# Fitting an antibody to a 2Fe-2S domain protein

The surface we are looking at combines a few strands, their neighbouring loops, a short helical stretch and a long helix near the chain's end. It belongs to a 2Fe-2S iron-sulfur cluster binding domain-containing protein from Paenibacillaceae, and an antibody Fv covers it.

Our target: MSGNRRVTFLPEERSIEVRPGTTLLDASKRARVAVRTRCDGMASCLMCKVNVDPDQAAALQEPTPAEKRMLGGLLGQGIRLSCQARVKADVTVTVPEDPLKSVIRQKLAEQQREKDELW

Our starting antibody: VH: EVQLLESGGGLVQPGGSLRLSCAASGFIDILNDMSWVRQAPGKGLEWVSSINPINGRLYYADSVKGRFTISRDNSKNTLYLQMNSLRAEDTAVYYCARSDFGLYDPDYEDVVWGQGTTVTVSS VL: QAVLTQPASLSASPGASASLTCTLRSGFDLDYYGFYWYQQKPGSPPQYLLRYHSDSNKQQGSGVPSRFSGSKDASANAGILLISGLQSEDEADYYCMIIYYSILVFGGGTKLTVL

Here is the predicted structure of the unmutated complex.
């Protein structure tokens, strides 16, 4: 049956309705959710990773051969490549924070804690 | 190279509390999963709790839910396990572990373990 | 219904090979998981031996002899630890592990006796 599927991206809580078979990367672009990519969806890098909880896994098509090659055991940890993972049903996924932004946030939190301690 | 050092173990009576710490020497990516694993005397290895930084979730084995709380202080590069309402069956060596997602290495990454800290719950 | 099942014990002769199985519960895809193996001798903490996901994605633990190797048996849905050229010091408990989401899932362990 044709019909739209709702894809929700965390932590932003942004949603978009897409046709079945749409990649998570394409859905993220339409939802204006930033997902890192280096290989423009060609599955030759690991930049476009997303996290999928166990109860959401069945909402995506089975991992592609490219995902199996590139992810390996990360598949068992709930990681998918958004450029490869295609929507089968309504699904919620988590976009990991950019590592650079994580480092900057950690540095800012350390600076704030130091200020609090010196007061 | 990352090294993990657990501390805070000791002897406590049933119903008591302990807080375990796991200090990391070296850089731990804040995107790494961190876990506690225990082994009771003469028994196998048992996963206790994990923290997943990507989805922000905390996970607990059924045997410890409601009694144990995992937390992490990224500014101190330290993982904690607050253990309340301790029971005799919680007696074990407690290990912390880090799982590396390999942000710059597509190969599988090692799970790094600490040395362990012993918790004894005895009346 | 355990996720990983190991036989409780196994015996083998010195100089022979031992094949330790770690069977993944049906419904879990063998291709999703790297198998981690640990050796534990009495009174000692577990020691990492190796990880095996595929021939192109594996890791030998530091100082672990090459006679320890990993593989998978697709027909049994299992990870395999092979110990060749068995020595008396190989007598130990052996645990397998996979990472399932954020959970470290252990097998029950196999006691290997070298007779």

Every structure and binding effect here is a computed estimate, and nothing has been measured. H: and L: mark the antibody's heavy and light chains, each numbered sequentially, and unprefixed residues are the target's. Each step modifies the incumbent, the best design so far, and is judged against it.

## 1. L:Tyr33 to Pro

Introducing this swap is predicted to lower binding. The tyrosine rests against Gly76, while the proline variant cannot be placed reliably. Proline may distort the loop as well as removing the aromatic surface.

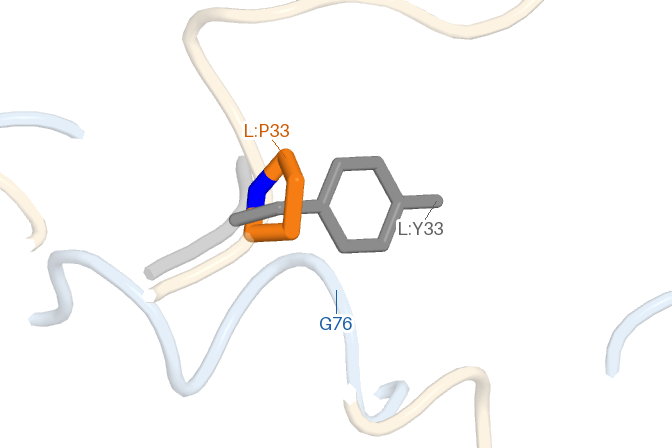
L:Tyr33 to Pro beside Gly76, with the old side chain gray, the new one orange and the target blue. Only one of the repeated predictions is pictured each time, with dashes for its possible hydrogen bonds; a bond that most other predictions lack is treated as absent in the text.

## 2. H:Leu31 to Asp, H:Phe101 to Trp, L:Tyr101 to Phe

For this variant, predicted affinity holds steady, so the incumbent stays. Position H:31 remains peripheral, and H:Trp101 reaches Asn51 and Pro96 as well as Ile79. L:Phe101 preserves the tyrosine's contacts with Asp53, Pro54 and Gly76 through Gly78, suggesting that the hydroxyl is dispensable.

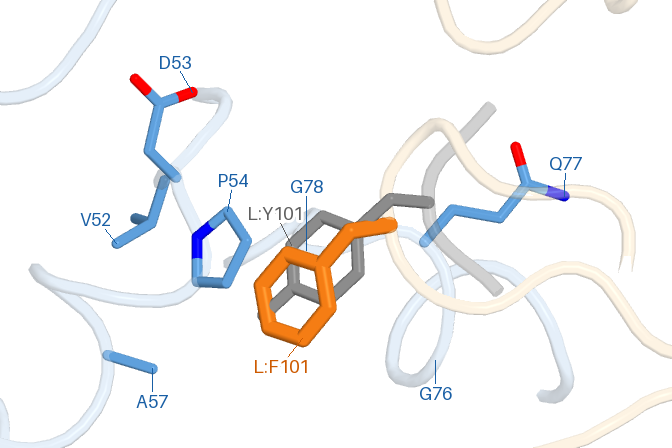
L:Tyr101 to Phe among Asp53, Pro54, Gln77 and Gly78.

## 3. H:Phe101 to Ile

This variant's modelled affinity increases, making it the incumbent. Phenylalanine leans on Ile79, whereas isoleucine only grazes Leu74 and Gln77. Elsewhere, H:Asn55 settles against Thr94. Perhaps a smaller side chain lets neighbouring loops seat better.

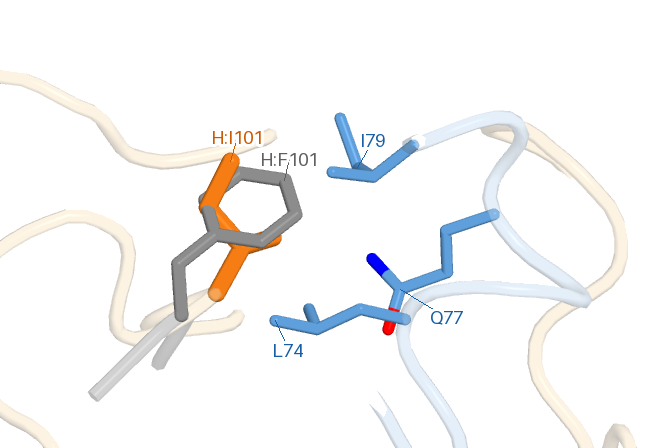
H:Phe101 to Ile with Leu74, Gln77 and Ile79.

## 4. H:Ile54 to Gln

Introducing glutamine is expected to lower binding sharply. Isoleucine nestles against Asn51, Thr94 and Pro96, and no dependable complex emerges after the swap. That patch probably prefers a compact, nonpolar group to a flexible amide.

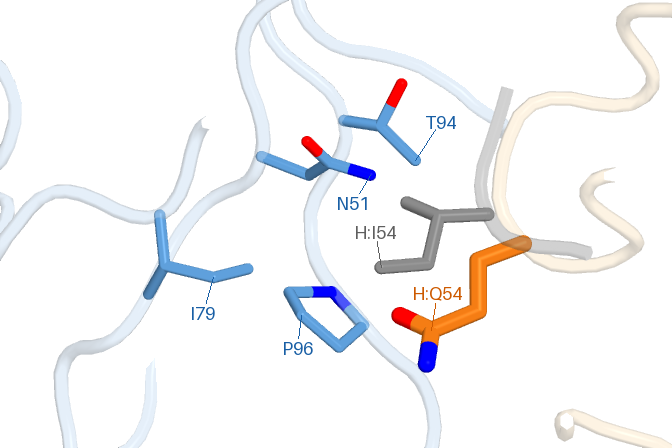
H:Ile54 to Gln near Asn51, Thr94 and Pro96.

## 5. H:Ile101 to Val, L:Tyr32 to Ser

For this pair, computed affinity declines steeply. H:Val101 brushes the same residues as isoleucine. L:Ser32 keeps the backbone hydrogen bond to Gly76, but loses tyrosine's bond to Glu62 and its packing against Pro63 and Leu75. The serine is the likelier cause, though neither swap is tested alone.

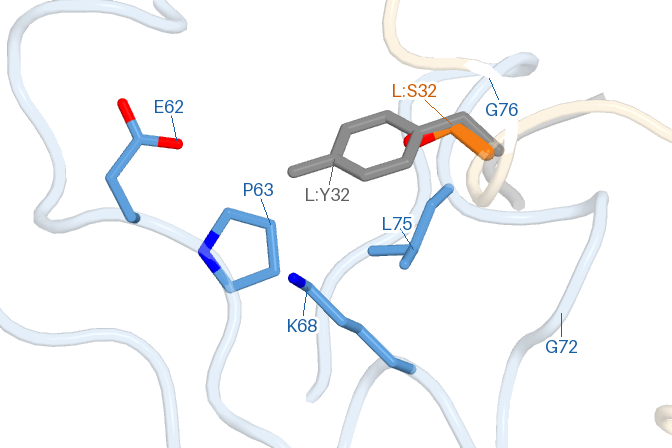
L:Tyr32 to Ser with Glu62, Pro63, Leu75 and Gly76.

## 6. H:Ile101 to Met, L:Tyr100 to Lys

This variant's predicted affinity is maintained, and we keep the incumbent. Both positions touch the target only lightly, before and after. New contacts, including H:Phe27 on Val103, may offset packing lost at Thr94 and Asp53.

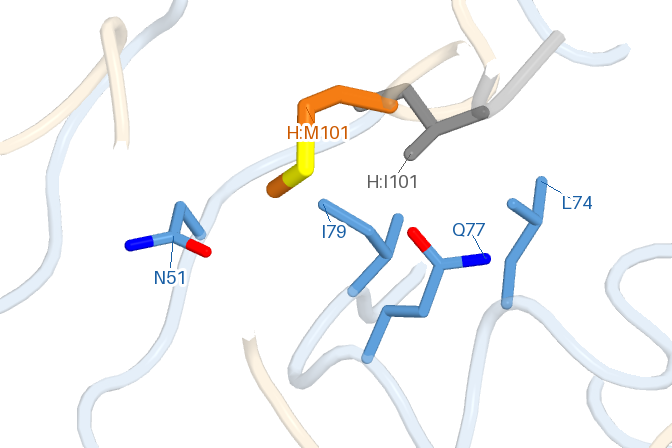
H:Ile101 to Met among Asn51, Leu74, Gln77 and Ile79.

## 7. H:Glu109 to Tyr

Introducing tyrosine is predicted to leave binding intact, and the swap is set aside. Either residue lies against Leu74, and tyrosine adds a hydrogen bond to the Leu71 backbone. That bond may simply repay the cost of displacing water.

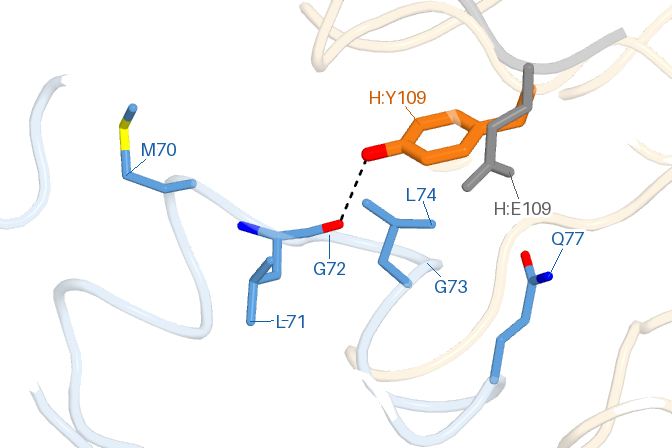
H:Glu109 to Tyr beside Leu71 and Leu74.

## 8. H:Gly102 to Gln, H:Glu109 to Leu, L:Tyr32 to Leu

For this trio, modelled affinity declines. H:Gln102 loses glycine's backbone hydrogen bond to Lys49, and H:Leu109 lets go of Leu74. L:Leu32 holds Leu75 and Gly76 but gives up Glu62 and Pro63. A new salt bridge from L:Asp29 to Lys68 apparently cannot compensate.

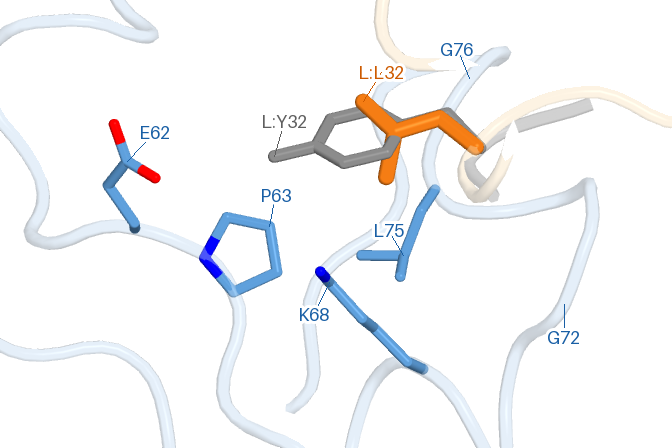
L:Tyr32 to Leu with Glu62, Pro63, Leu75 and Gly76.

## 9. H:Ile30 to Tyr, L:Gly34 to Ser

This variant's computed affinity increases, and both swaps carry forward. In the outgoing incumbent, H:Ile30 only skims the long helix; tyrosine lies against Ser102 and Arg105. Position L:34 stays in faint contact with Gly73. Better helix coverage is a plausible reason, but we cannot separate the swaps.

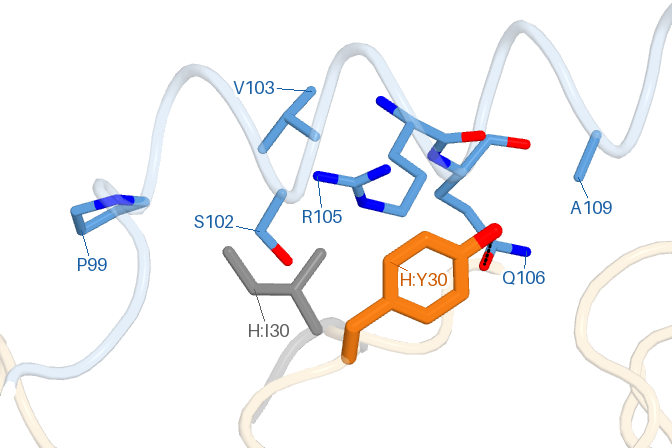
H:Ile30 to Tyr near Ser102, Arg105 and Gln106.

## 10. L:Asn57 to Tyr, L:Tyr101 to Ser

Introducing these swaps is expected to lower binding greatly. Beforehand, L:Asn57 hardly reaches Gly72, while L:Tyr101 spans Asp53, Pro54, Gln77 and Gly78. The variant's placement is uncertain, so we can only suspect the missing ring.

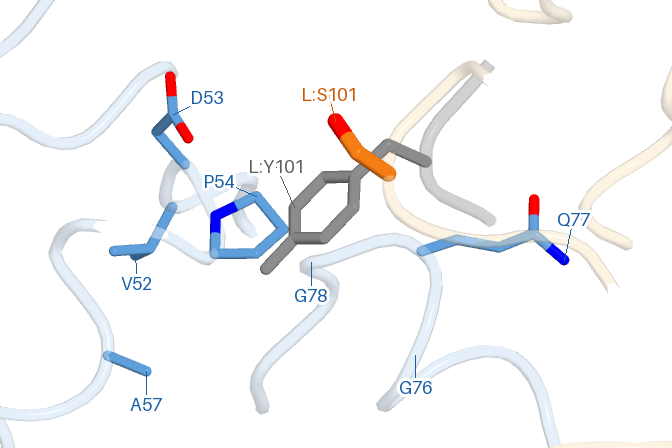
L:Tyr101 to Ser among Asp53, Pro54, Gln77 and Gly78.

## 11. H:Asp29 to Phe, H:Tyr30 to Ile, H:Ile101 to Met

For this combination, predicted affinity improves, giving us a new incumbent. H:Phe29 makes only glancing contact, as aspartate does. The restored H:Ile30 keeps Ser102 and trades Arg105 for Gln106, to which its backbone hydrogen-bonds. H:Met101 shifts packing from Leu74 to Ile79.

Nearby, H:Ile28 gains Val103, and H:Leu31 gains Pro99 and Ser102. The whole loop seems to fit the helix better, though no single swap can take the credit.

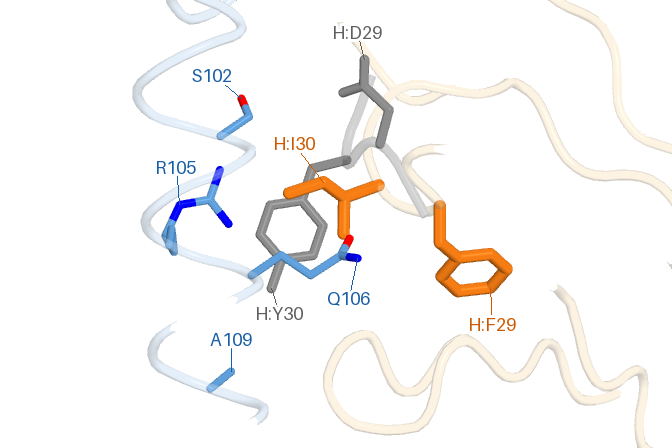
H:Tyr30 to Ile and H:Asp29 to Phe alongside Ser102, Arg105 and Gln106.

## 12. L:Tyr101 to Arg

This variant's modelled affinity decreases sharply. Arginine retains Pro54 and the Gly76 backbone bond, and even hydrogen-bonds to the Pro54 backbone. But packing against Asp53, Gln77 and Gly78 disappears, along with hydrogen bonds from H:Asn55 to Asp53 and H:Tyr108 to Met70. A flexible, charged chain seems a poor substitute for a ring, even near an aspartate.

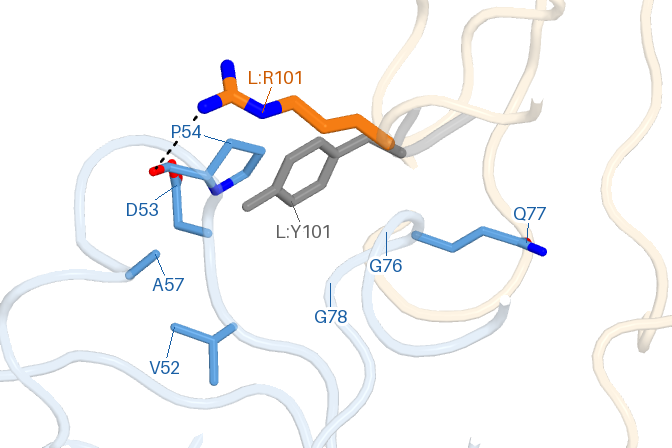
L:Tyr101 to Arg with Asp53, Pro54, Gly76 and Gln77.

## 13. H:Ile54 to Leu, L:Ser34 to His, L:Tyr101 to Ser

Introducing this set is predicted to lower binding severely. H:Leu54 loses Thr94, while L:His34 presses more closely on Gly73. L:Ser101 keeps only Pro54 and the Gly76 backbone bond, and H:Asn55 loses its hydrogen bonds to Asn51 and Asp53. Removing the ring again looks costly, although the other swaps may contribute.

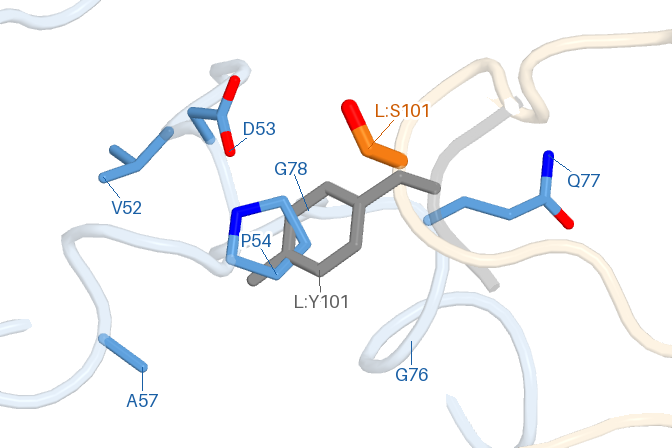
L:Tyr101 to Ser near Asp53, Pro54 and Gly76.

## 14. H:Phe29 to Pro, H:Asn55 to Phe

For this pair, computed affinity declines. H:Phe55 touches Leu10, Asp53 and Thr94, but cannot reproduce asparagine's hydrogen bonds to Asn51 and Asp53. Position H:29 still only grazes Gln106, while H:Ile30 loses its backbone bond there. Added packing apparently fails to replace the polar contacts.

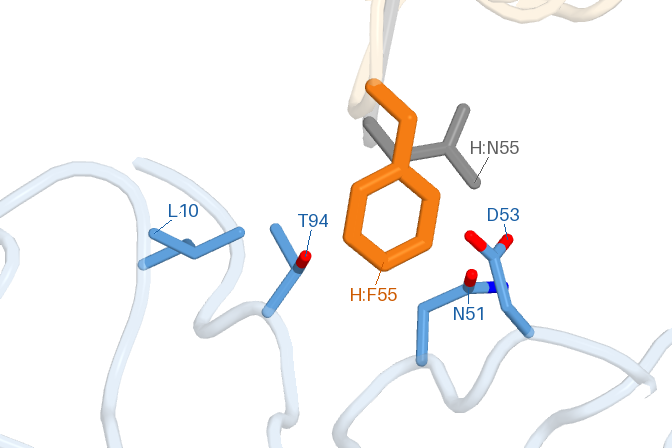
H:Asn55 to Phe among Leu10, Asn51, Asp53 and Thr94.

## 15. H:Tyr108 to Val

This variant's predicted affinity is maintained, so the incumbent stands. Tyrosine covers Leu46 and Leu74 and hydrogen-bonds to the Met70 backbone; valine merely brushes Leu74. H:Pro106 picks up Leu46 and a backbone bond to Lys49, which may make up the difference.

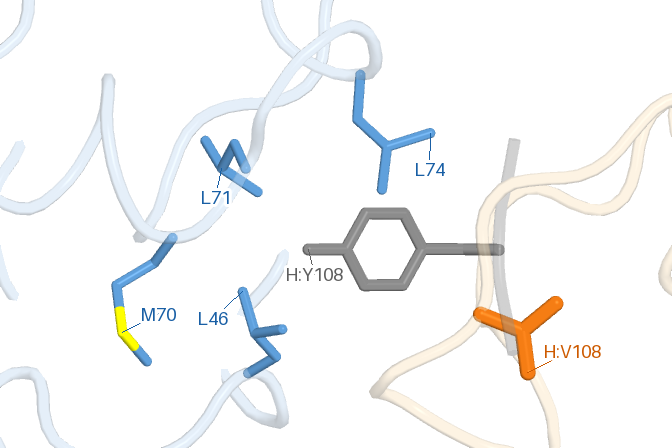
H:Tyr108 to Val with Leu46, Met70 and Leu74.

## 16. L:Asp31 to Gly, L:Asn57 to Tyr, L:Tyr101 to Asn

Introducing these swaps is expected to lower binding drastically. They remove the L:Asp31 charge that pairs with Lys68, enlarge a marginal residue near Gly72, and take away the L:Tyr101 ring. Without a trustworthy structure of the variant, we cannot apportion the loss.

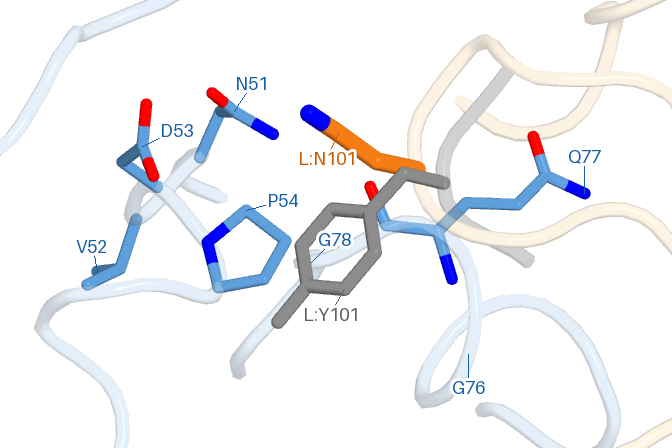
L:Tyr101 to Asn beside Asp53, Pro54, Gln77 and Gly78.

## What this target asks of a binder

The best design overall comes from step 11: VH: EVQLLESGGGLVQPGGSLRLSCAASGFIFILNDMSWVRQAPGKGLEWVSSINPINGRLYYADSVKGRFTISRDNSKNTLYLQMNSLRAEDTAVYYCARSDMGLYDPDYEDVVWGQGTTVTVSS VL: QAVLTQPASLSASPGASASLTCTLRSGFDLDYYSFYWYQQKPGSPPQYLLRYHSDSNKQQGSGVPSRFSGSKDASANAGILLISGLQSEDEADYYCMIIYYSILVFGGGTKLTVL

Its predicted binding is far better than the start's, and its net changes are H:Asp29 to Phe, H:Phe101 to Met and L:Gly34 to Ser.

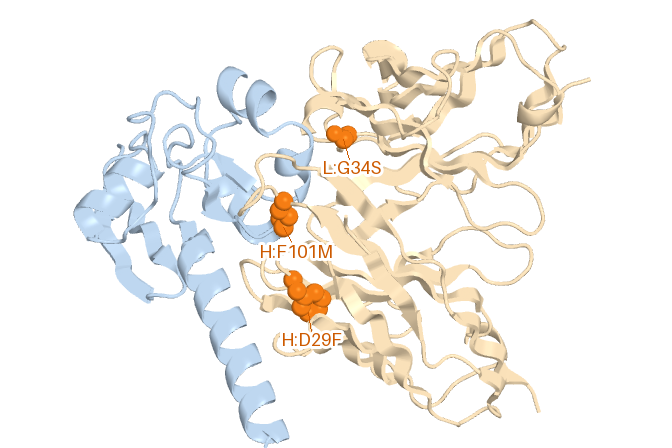
The whole final complex, with the target pale blue, the antibody pale orange and side chains that differ from the start as orange spheres.

On the light chain, the predictions favor aromatic residues around Gly76. That means tyrosine, or probably phenylalanine, at L:101, tyrosine at L:32 to reach Glu62, and tyrosine over proline at L:33.

On the heavy chain, they favor nonpolar H:Ile54 against Thr94 and Pro96, with H:Asn55 hydrogen-bonding to Asn51 and Asp53. A medium-sized hydrophobic residue, isoleucine or methionine, suits H:101, and the best design lays nonpolar H:Ile28, H:Ile30 and H:Leu31 along the long helix. Positions H:108 and H:109 each tolerate a substitution tested alone.

The predictions argue against small polar or charged residues at L:101 and glutamine at H:54. Less directly, they also discourage giving up the hydrogen-bonding side chains of L:Tyr32 and H:Asn55, even where new contacts appear in exchange.